Student: How does a nanobody grip a site on Clostridia GrpE where greasy side chains on β-strands lie right beside charged ones? Burying the first kind pays, but burying the second without a partner is costly.

The target sequence: MLADKEKKNLKDEELKAEENAENAENSEANEPAPEPETNELEKAKEEINALNDKYLRLCAEYDNFKKRTAREKEAIYIDAAADAIKELLPVMDNLERAIGSISDKESDIYKGVEMVYKQTEEIFKKLGVCETKAVGEEFNPELHNAVMHIEDENVTENTVVEEFQKGYTYKDKVLRYSMVKVAN

The starting nanobody: QVQLVESGGGLVQAGGSLRLSCAASGRTFDILAMGWFRQAPGKEREFVAVVKVIGGKTDYAHSVKGRFTISRDNAKNTVYLQMNSLKPEDTAVYYCAVLTSDSEGNGFNYWGQGTQVTVSS

Backbone model:
């Protein structure tokens, strides 16, 4: 309602429509005197400015919501993929166990199992799944679970000397700690 | 769950030999390592020997290295400890233990009841 009246009152737009800022100095002194109800026009302008401020804040909040939601969706995807890959790790363990159990490395059975293992390893790399380094490294409780400690005169203290089960990461998540033996 | 049954303990004279065995049953496909520990009266339980399932690598406590041999029968999920040149200091209860993939703590997560080994001088 008020906006419609102001539209009609400003319908002299061929004078001030989209060029009021650029044409103010050219014609503003010669324009009709301010409207008789100047106070009502100033109130309407203040309401428009307040609505524009609210609109701009809403746009900023919506943009922040979109950014946050996109990050949350990505995190959910990563968590879901991590959980699924974690459930596949025993298959990798069993493939490694089978490879280690076959003595004839020229047999068709060995070659077949090795091919499956290498293919799965390649898929893990493409997904961003990495083996945790263990043997020879300094023990790191964020990556390794020490299930056995021994004295070993030949290595420095707090060194991983054996791996009982491989650890894996997916992007920045630890899927499984390595189970290791640590020298003290 | 894994159940462990030890056998082969007993009384032996110093310089003698004994062979311990430990049969694992139940969910044995999860076993990563099998080993022997011992506990003498008034002492803490100590590591004796271990064999890794994949690759068969063995390791021993320094006090038994060269005298004791751990071995594993893959088909039977049975681990053995051949103890030679026994000393009175080897007198202890010997425990079979396994490490499985579902271990939630540090160390071996299934244990036998133990078998007594006594070495007289």

Tutor: It has to suit both. In the starting design, the binder's Leu32, Ala33, Phe47, Val50, Leu99 and Phe108 cover a patch formed by the target's Val147, Met148, Ile150 and Phe164. Nearby, the binder's Lys52 and Lys57 pair with target Glu162, and Asp59 with target Lys181. Numbering is sequential along each chain, not by an antibody scheme.

All structures and binding effects here are computed by a model, not measured. Mutations are always in the binder, and each mutant is compared with the parent, the best design so far.

Student: What do Thr28→Gly and Leu99→Arg do?

Tutor: The mutant ranks far worse, and the model cannot place it reliably. Thr28 has no stable contact in the parent, but Leu99, in CDR3, rests on the target's Val147 and Phe164. Arginine probably fits that nonpolar spot poorly, though the paired mutations share the blame.

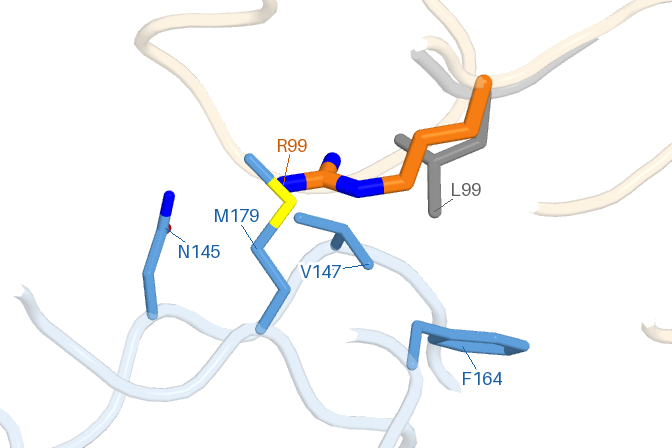
Leu99→Arg, laid onto the parent's pose near target Val147, Phe164 and Met179, with the old side chain gray, the new one orange and target residues blue. The close-ups each come from a single predicted structure, whose polar contacts are dashed; some don't hold up in repeat predictions, and the text doesn't count them.

Student: And Phe29→Tyr with Ser103→Leu?

Tutor: The predicted effect is strongly negative, with no dependable pose. In the parent, Phe29 of CDR1 hydrogen-bonds to target Arg97 through its backbone, which tyrosine could also do, and Ser103 of CDR3 only grazes target Met179. These contacts don't explain the drop.

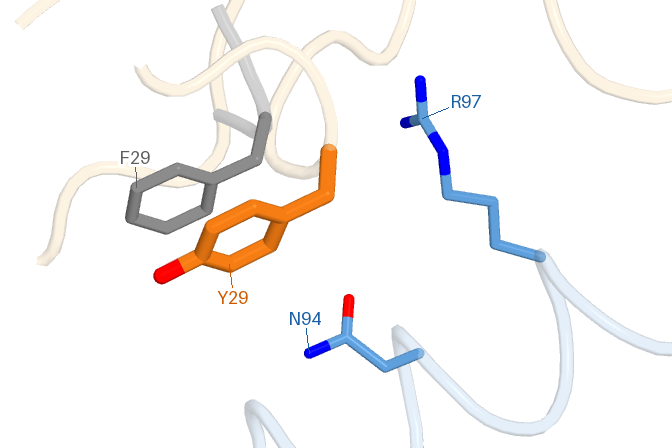
Phe29→Tyr near target Asn94 and Arg97.

Student: What about Val53→Asp and Asn106→Gly?

Tutor: That mutant is less likely to bind, by the model, and its position is uncertain. Val53 of CDR2 just brushes target Arg97, while Asn106 of CDR3 holds nothing steadily. An acid near arginine sounds attractive, but no salt bridge can be established here, and glycine may loosen the loop.

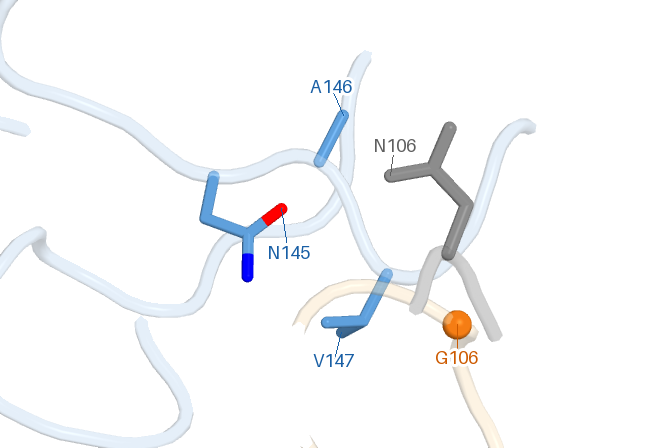
Asn106→Gly near target Asn145, Ala146 and Val147.

Student: Suppose Asn106→Ile comes with Gly107→Asp?

Tutor: It is far inferior by the score, again without a trustworthy pose. Gly107 lightly touches the target's Val147, so there may be little room for a side chain, especially a charged one.

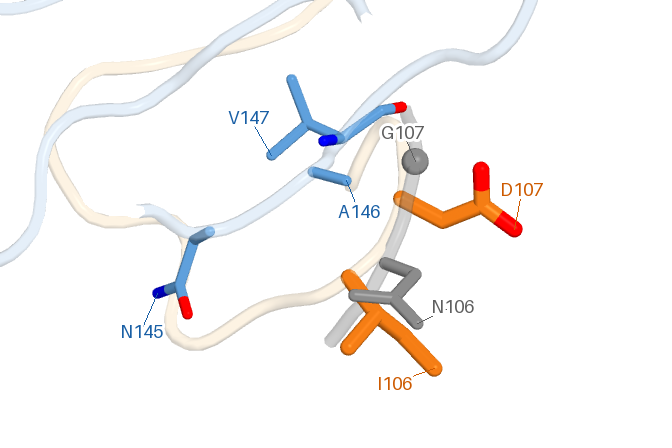
Asn106→Ile and Gly107→Asp near target Asn145, Ala146 and Val147.

Student: How do Lys57→Ser and Asn106→Tyr fare?

Tutor: They rank about level with the parent, which stays. Serine replaces CDR2's Lys57 salt bridge to target Glu162 with a hydrogen bond, and Tyr106, like the asparagine, finds no lasting partner. A small hydroxyl seems an adequate substitute for that charge.

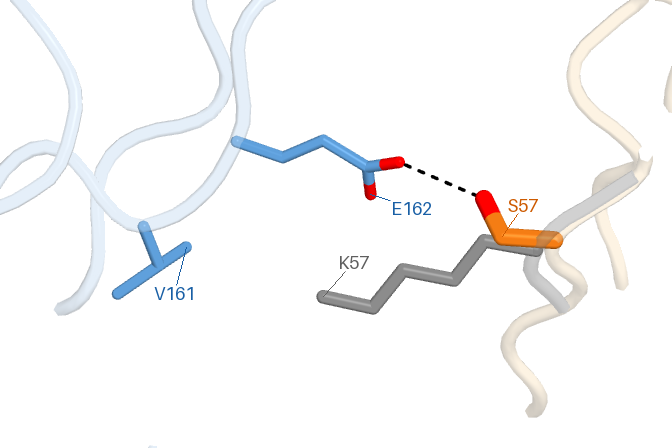
Lys57→Ser beside target Val161 and Glu162.

Student: What happens with Val50→Ala and Ser103→Gly?

Tutor: Binding is predicted to be weaker, and the pose is unresolved. Val50 of CDR2 sits against target Met148, where alanine may leave a gap. Glycine at 103 could also make CDR3 floppier.

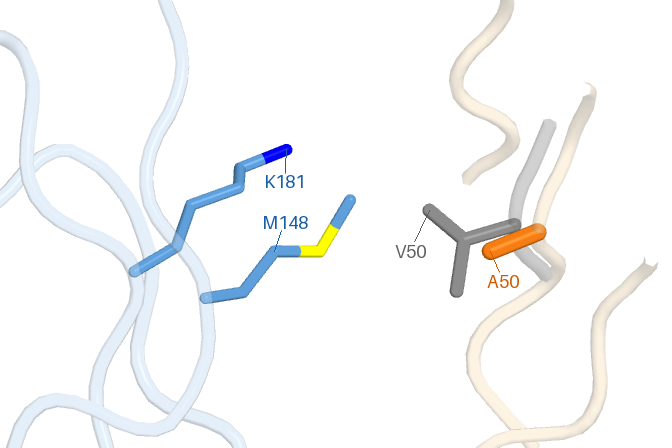
Val50→Ala near target Met148 and Lys181.

Student: And Ile31→Tyr with Leu32→Gln, in CDR1?

Tutor: The mutant ranks much worse and has no convincing placement. Ile31 reaches target Arg97 through its backbone, whereas Leu32 leans on target Phe164 and Gln165. A polar amide plausibly covers that aromatic ring less well, though the bulky tyrosine could contribute.

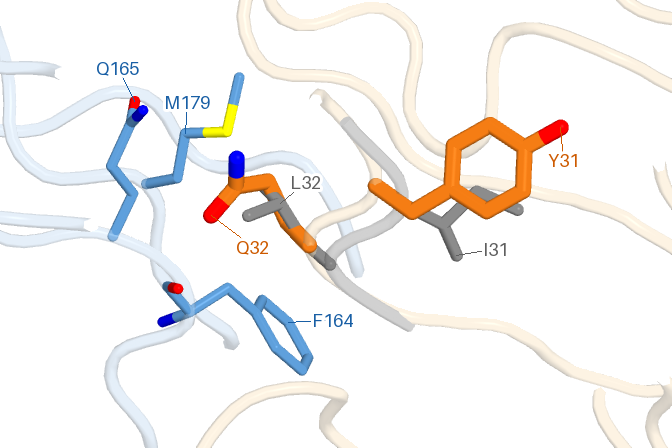
Leu32→Gln and Ile31→Tyr near target Phe164, Gln165 and Met179.

Student: What of Ser103→Asn and Asn106→Pro?

Tutor: This mutant is predicted to bind more tightly and becomes the parent. Asn103 settles against target Met179, which serine only skimmed, and Pro106 lightly meets target Asn145 and Ala146. The binder's Leu32 and Leu99 now reach Met179 too, and its Ser101 gains a backbone hydrogen bond to target Gln165. Proline restricts the backbone, so it may hold CDR3 in a useful shape, but neither mutation can be credited alone.

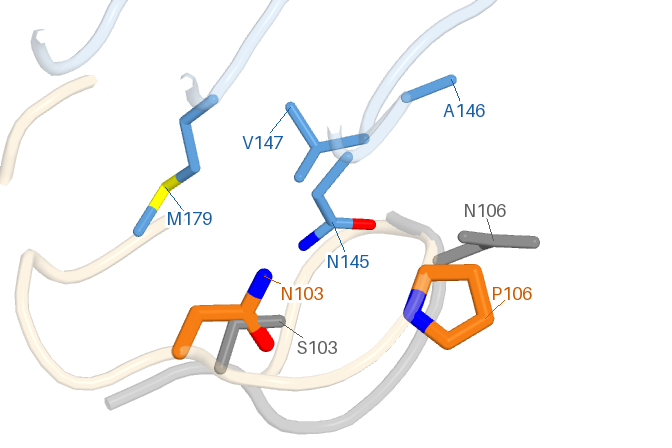
Ser103→Asn and Asn106→Pro beside target Asn145, Ala146, Val147 and Met179.

Student: On that parent, what do Gly105→His and Phe108→Asn do?

Tutor: They make it much less likely to bind, by the model, which finds no reliable pose. In the parent, Gly105 makes a backbone hydrogen bond to target Asn145, and Phe108 lies on target Met148. Histidine may distort the loop, while asparagine gives up a broad nonpolar ring.

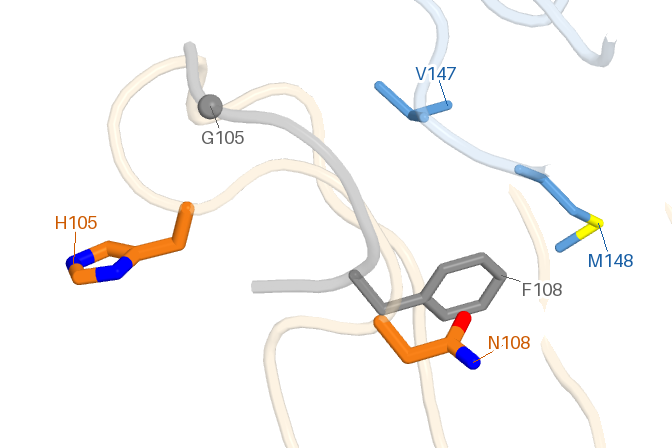
Phe108→Asn and Gly105→His near target Val147 and Met148.

Student: And Ala33→Gly with Phe108→Met?

Tutor: The predicted effect is large and negative. Met108 still contacts target Met148, but Gly33 loses alanine's hold on target Phe164. That single methyl group may matter, or methionine may be a poor stand-in for the ring.

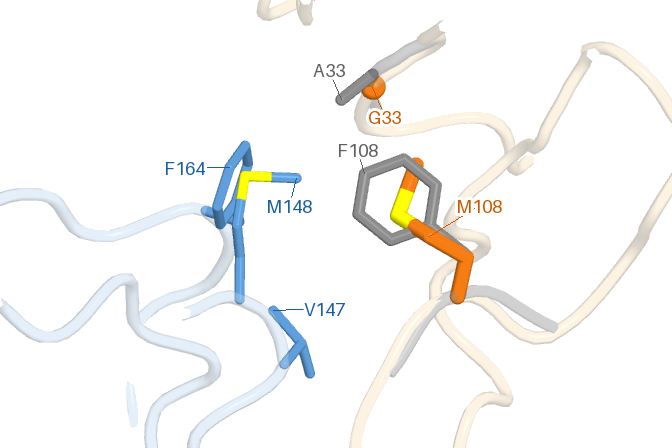
Phe108→Met and Ala33→Gly near target Val147, Met148 and Phe164.

Student: How about Leu99→Ile and Gly107→Lys?

Tutor: They rank far worse, leaving the pose in doubt. The parent's Leu99 nestles among target Val147, Phe164 and Met179, and isoleucine, though equally greasy, branches closer to the backbone. Lysine may also crowd the spot where Gly107 skims target Ala146 and Val147. Leucine's shape and glycine's smallness could each matter.

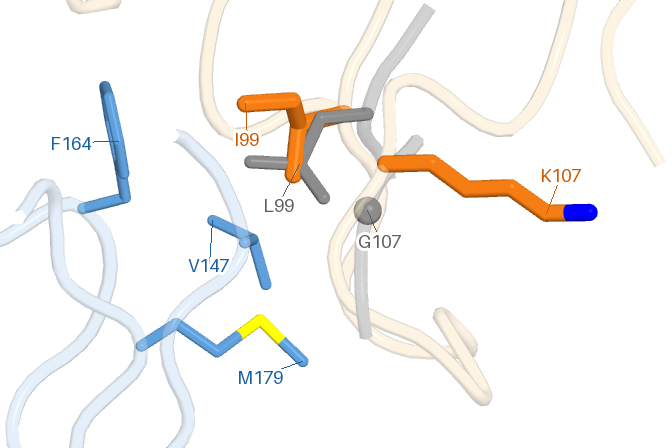
Leu99→Ile and Gly107→Lys near target Val147, Phe164 and Met179.

Student: What follows from Phe29→Ser and Asn103→Ser?

Tutor: The mutant is inferior by the score, so the parent keeps Phe29 and Asn103. Yet Ser29 retains the backbone bond to target Arg97, Ser103 still lies against target Met179, and the binder's Leu32 gains contact with target Gln165. The contacts offer no clear reason for the loss.

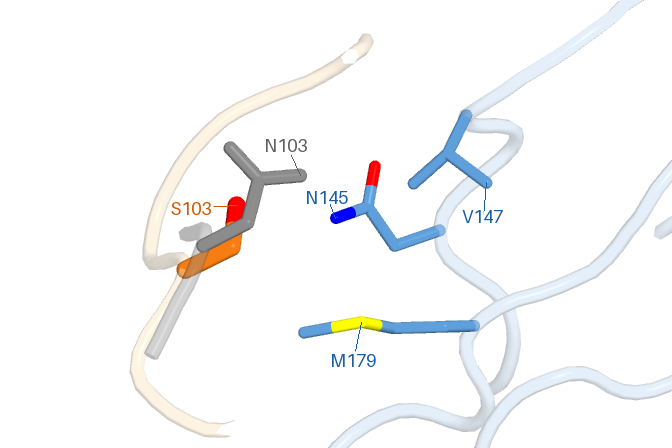
Asn103→Ser near target Asn145, Val147 and Met179.

Student: And Ile54→Tyr with Asp59→Thr, in CDR2?

Tutor: The mutant ranks better, and both mutations pass into the parent. Tyr54 lies against target Arg97 as isoleucine did, and an aromatic ring can suit arginine's flat, charged group. Thr59 trades the salt bridge to target Lys181 for a hydrogen bond and adds packing on target Met148. Threonine, with a hydroxyl and a methyl, seems suited to this border between polar and greasy surface. The gain comes even though Leu32 leaves target Phe164 and Met179, and Phe108 leaves Met148.

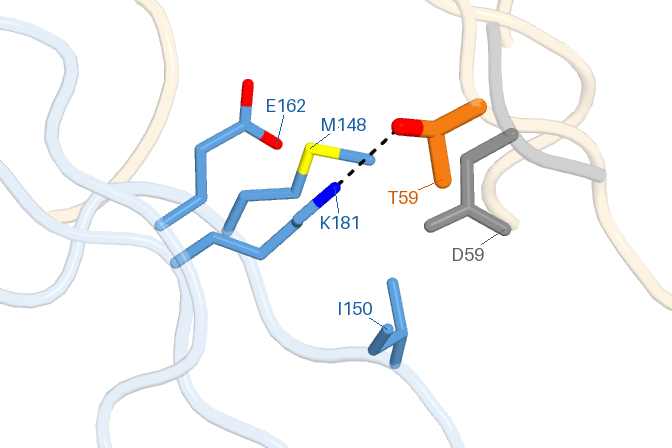
Asp59→Thr among target Met148, Ile150, Glu162 and Lys181.

Student: What do Phe29→Asp and Lys57→Ser do there?

Tutor: Their predicted effect is positive, making this the new parent. Position 29 has no stable contact either before or after. Lys57 merely rests against target Glu162 in the outgoing parent, whereas Ser57 hydrogen-bonds to it. Leu32 regains target Met179, while Phe47 loses target Ile150 and Lys52 stops packing on Glu162. The hydrogen bond may help, but Lys57→Ser gives no gain in the earlier mutant with Tyr106, so the background or Asp29 may matter.

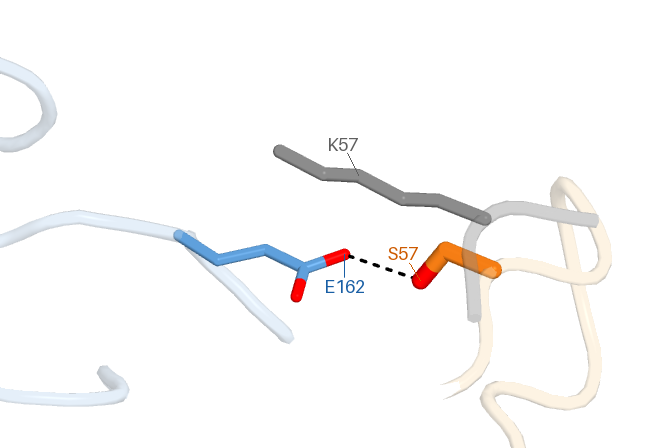
Lys57→Ser beside target Glu162.

Student: And Tyr54→Ile with Thr59→Asp?

Tutor: That reversal is predicted to bind more weakly and is not kept. Ile54 still meets target Arg97. Asp59 restores the salt bridge to target Lys181 and touches Ile150, but loses Met148 and sits near the like-charged Glu162. Asp29 gains a backbone bond to Arg97, and Leu32 loses target Gln165. Repulsion may offset the salt bridge, though losing the tyrosine could count as well.

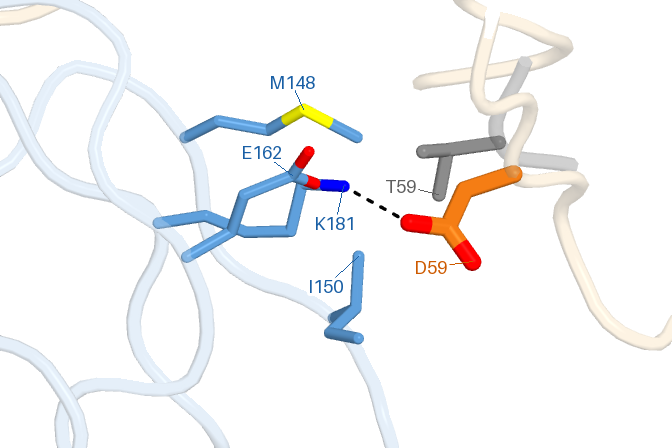
Thr59→Asp among target Met148, Ile150, Glu162 and Lys181.

Student: Which design comes out best overall?

Tutor: The one carrying Phe29→Asp, Ile54→Tyr, Lys57→Ser, Asp59→Thr, Ser103→Asn and Asn106→Pro. It ranks far better than the start, although its predicted interface is only moderately confident.

Its sequence: QVQLVESGGGLVQAGGSLRLSCAASGRTDDILAMGWFRQAPGKEREFVAVVKVYGGSTTYAHSVKGRFTISRDNAKNTVYLQMNSLKPEDTAVYYCAVLTSDNEGPGFNYWGQGTQVTVSS

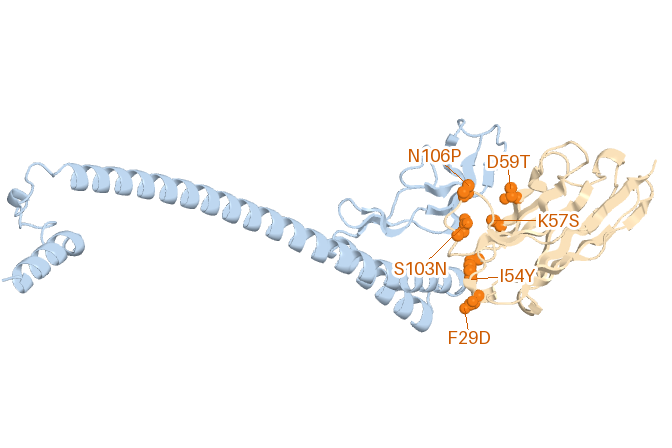
The whole final complex, with the target pale blue, the binder pale orange and side chains that differ from the start as orange spheres.

Student: So what does this target want from a binder?

Tutor: The predictions favor close nonpolar cover of the target's Val147, Met148, Phe164 and Met179, supplied by the binder's Leu32, Ala33, Phe47, Val50 and Leu99. Around that core, they favor Lys52 pairing with target Glu162, small hydroxyl side chains at 57 and 59 for target Glu162 and Lys181, and tyrosine at 54 against target Arg97. In CDR3, they favor Asn103 on Met179 together with Pro106, plus backbone bonds from Ser101 and Gly105 to target Gln165 and Asn145.

They disfavor shrinking or reshaping the core side chains, making them polar, replacing Phe108, adding side chains at Gly105 or Gly107, and placing an acid at 59 near Glu162. Because the mutations come in pairs, each single-position preference remains an inference.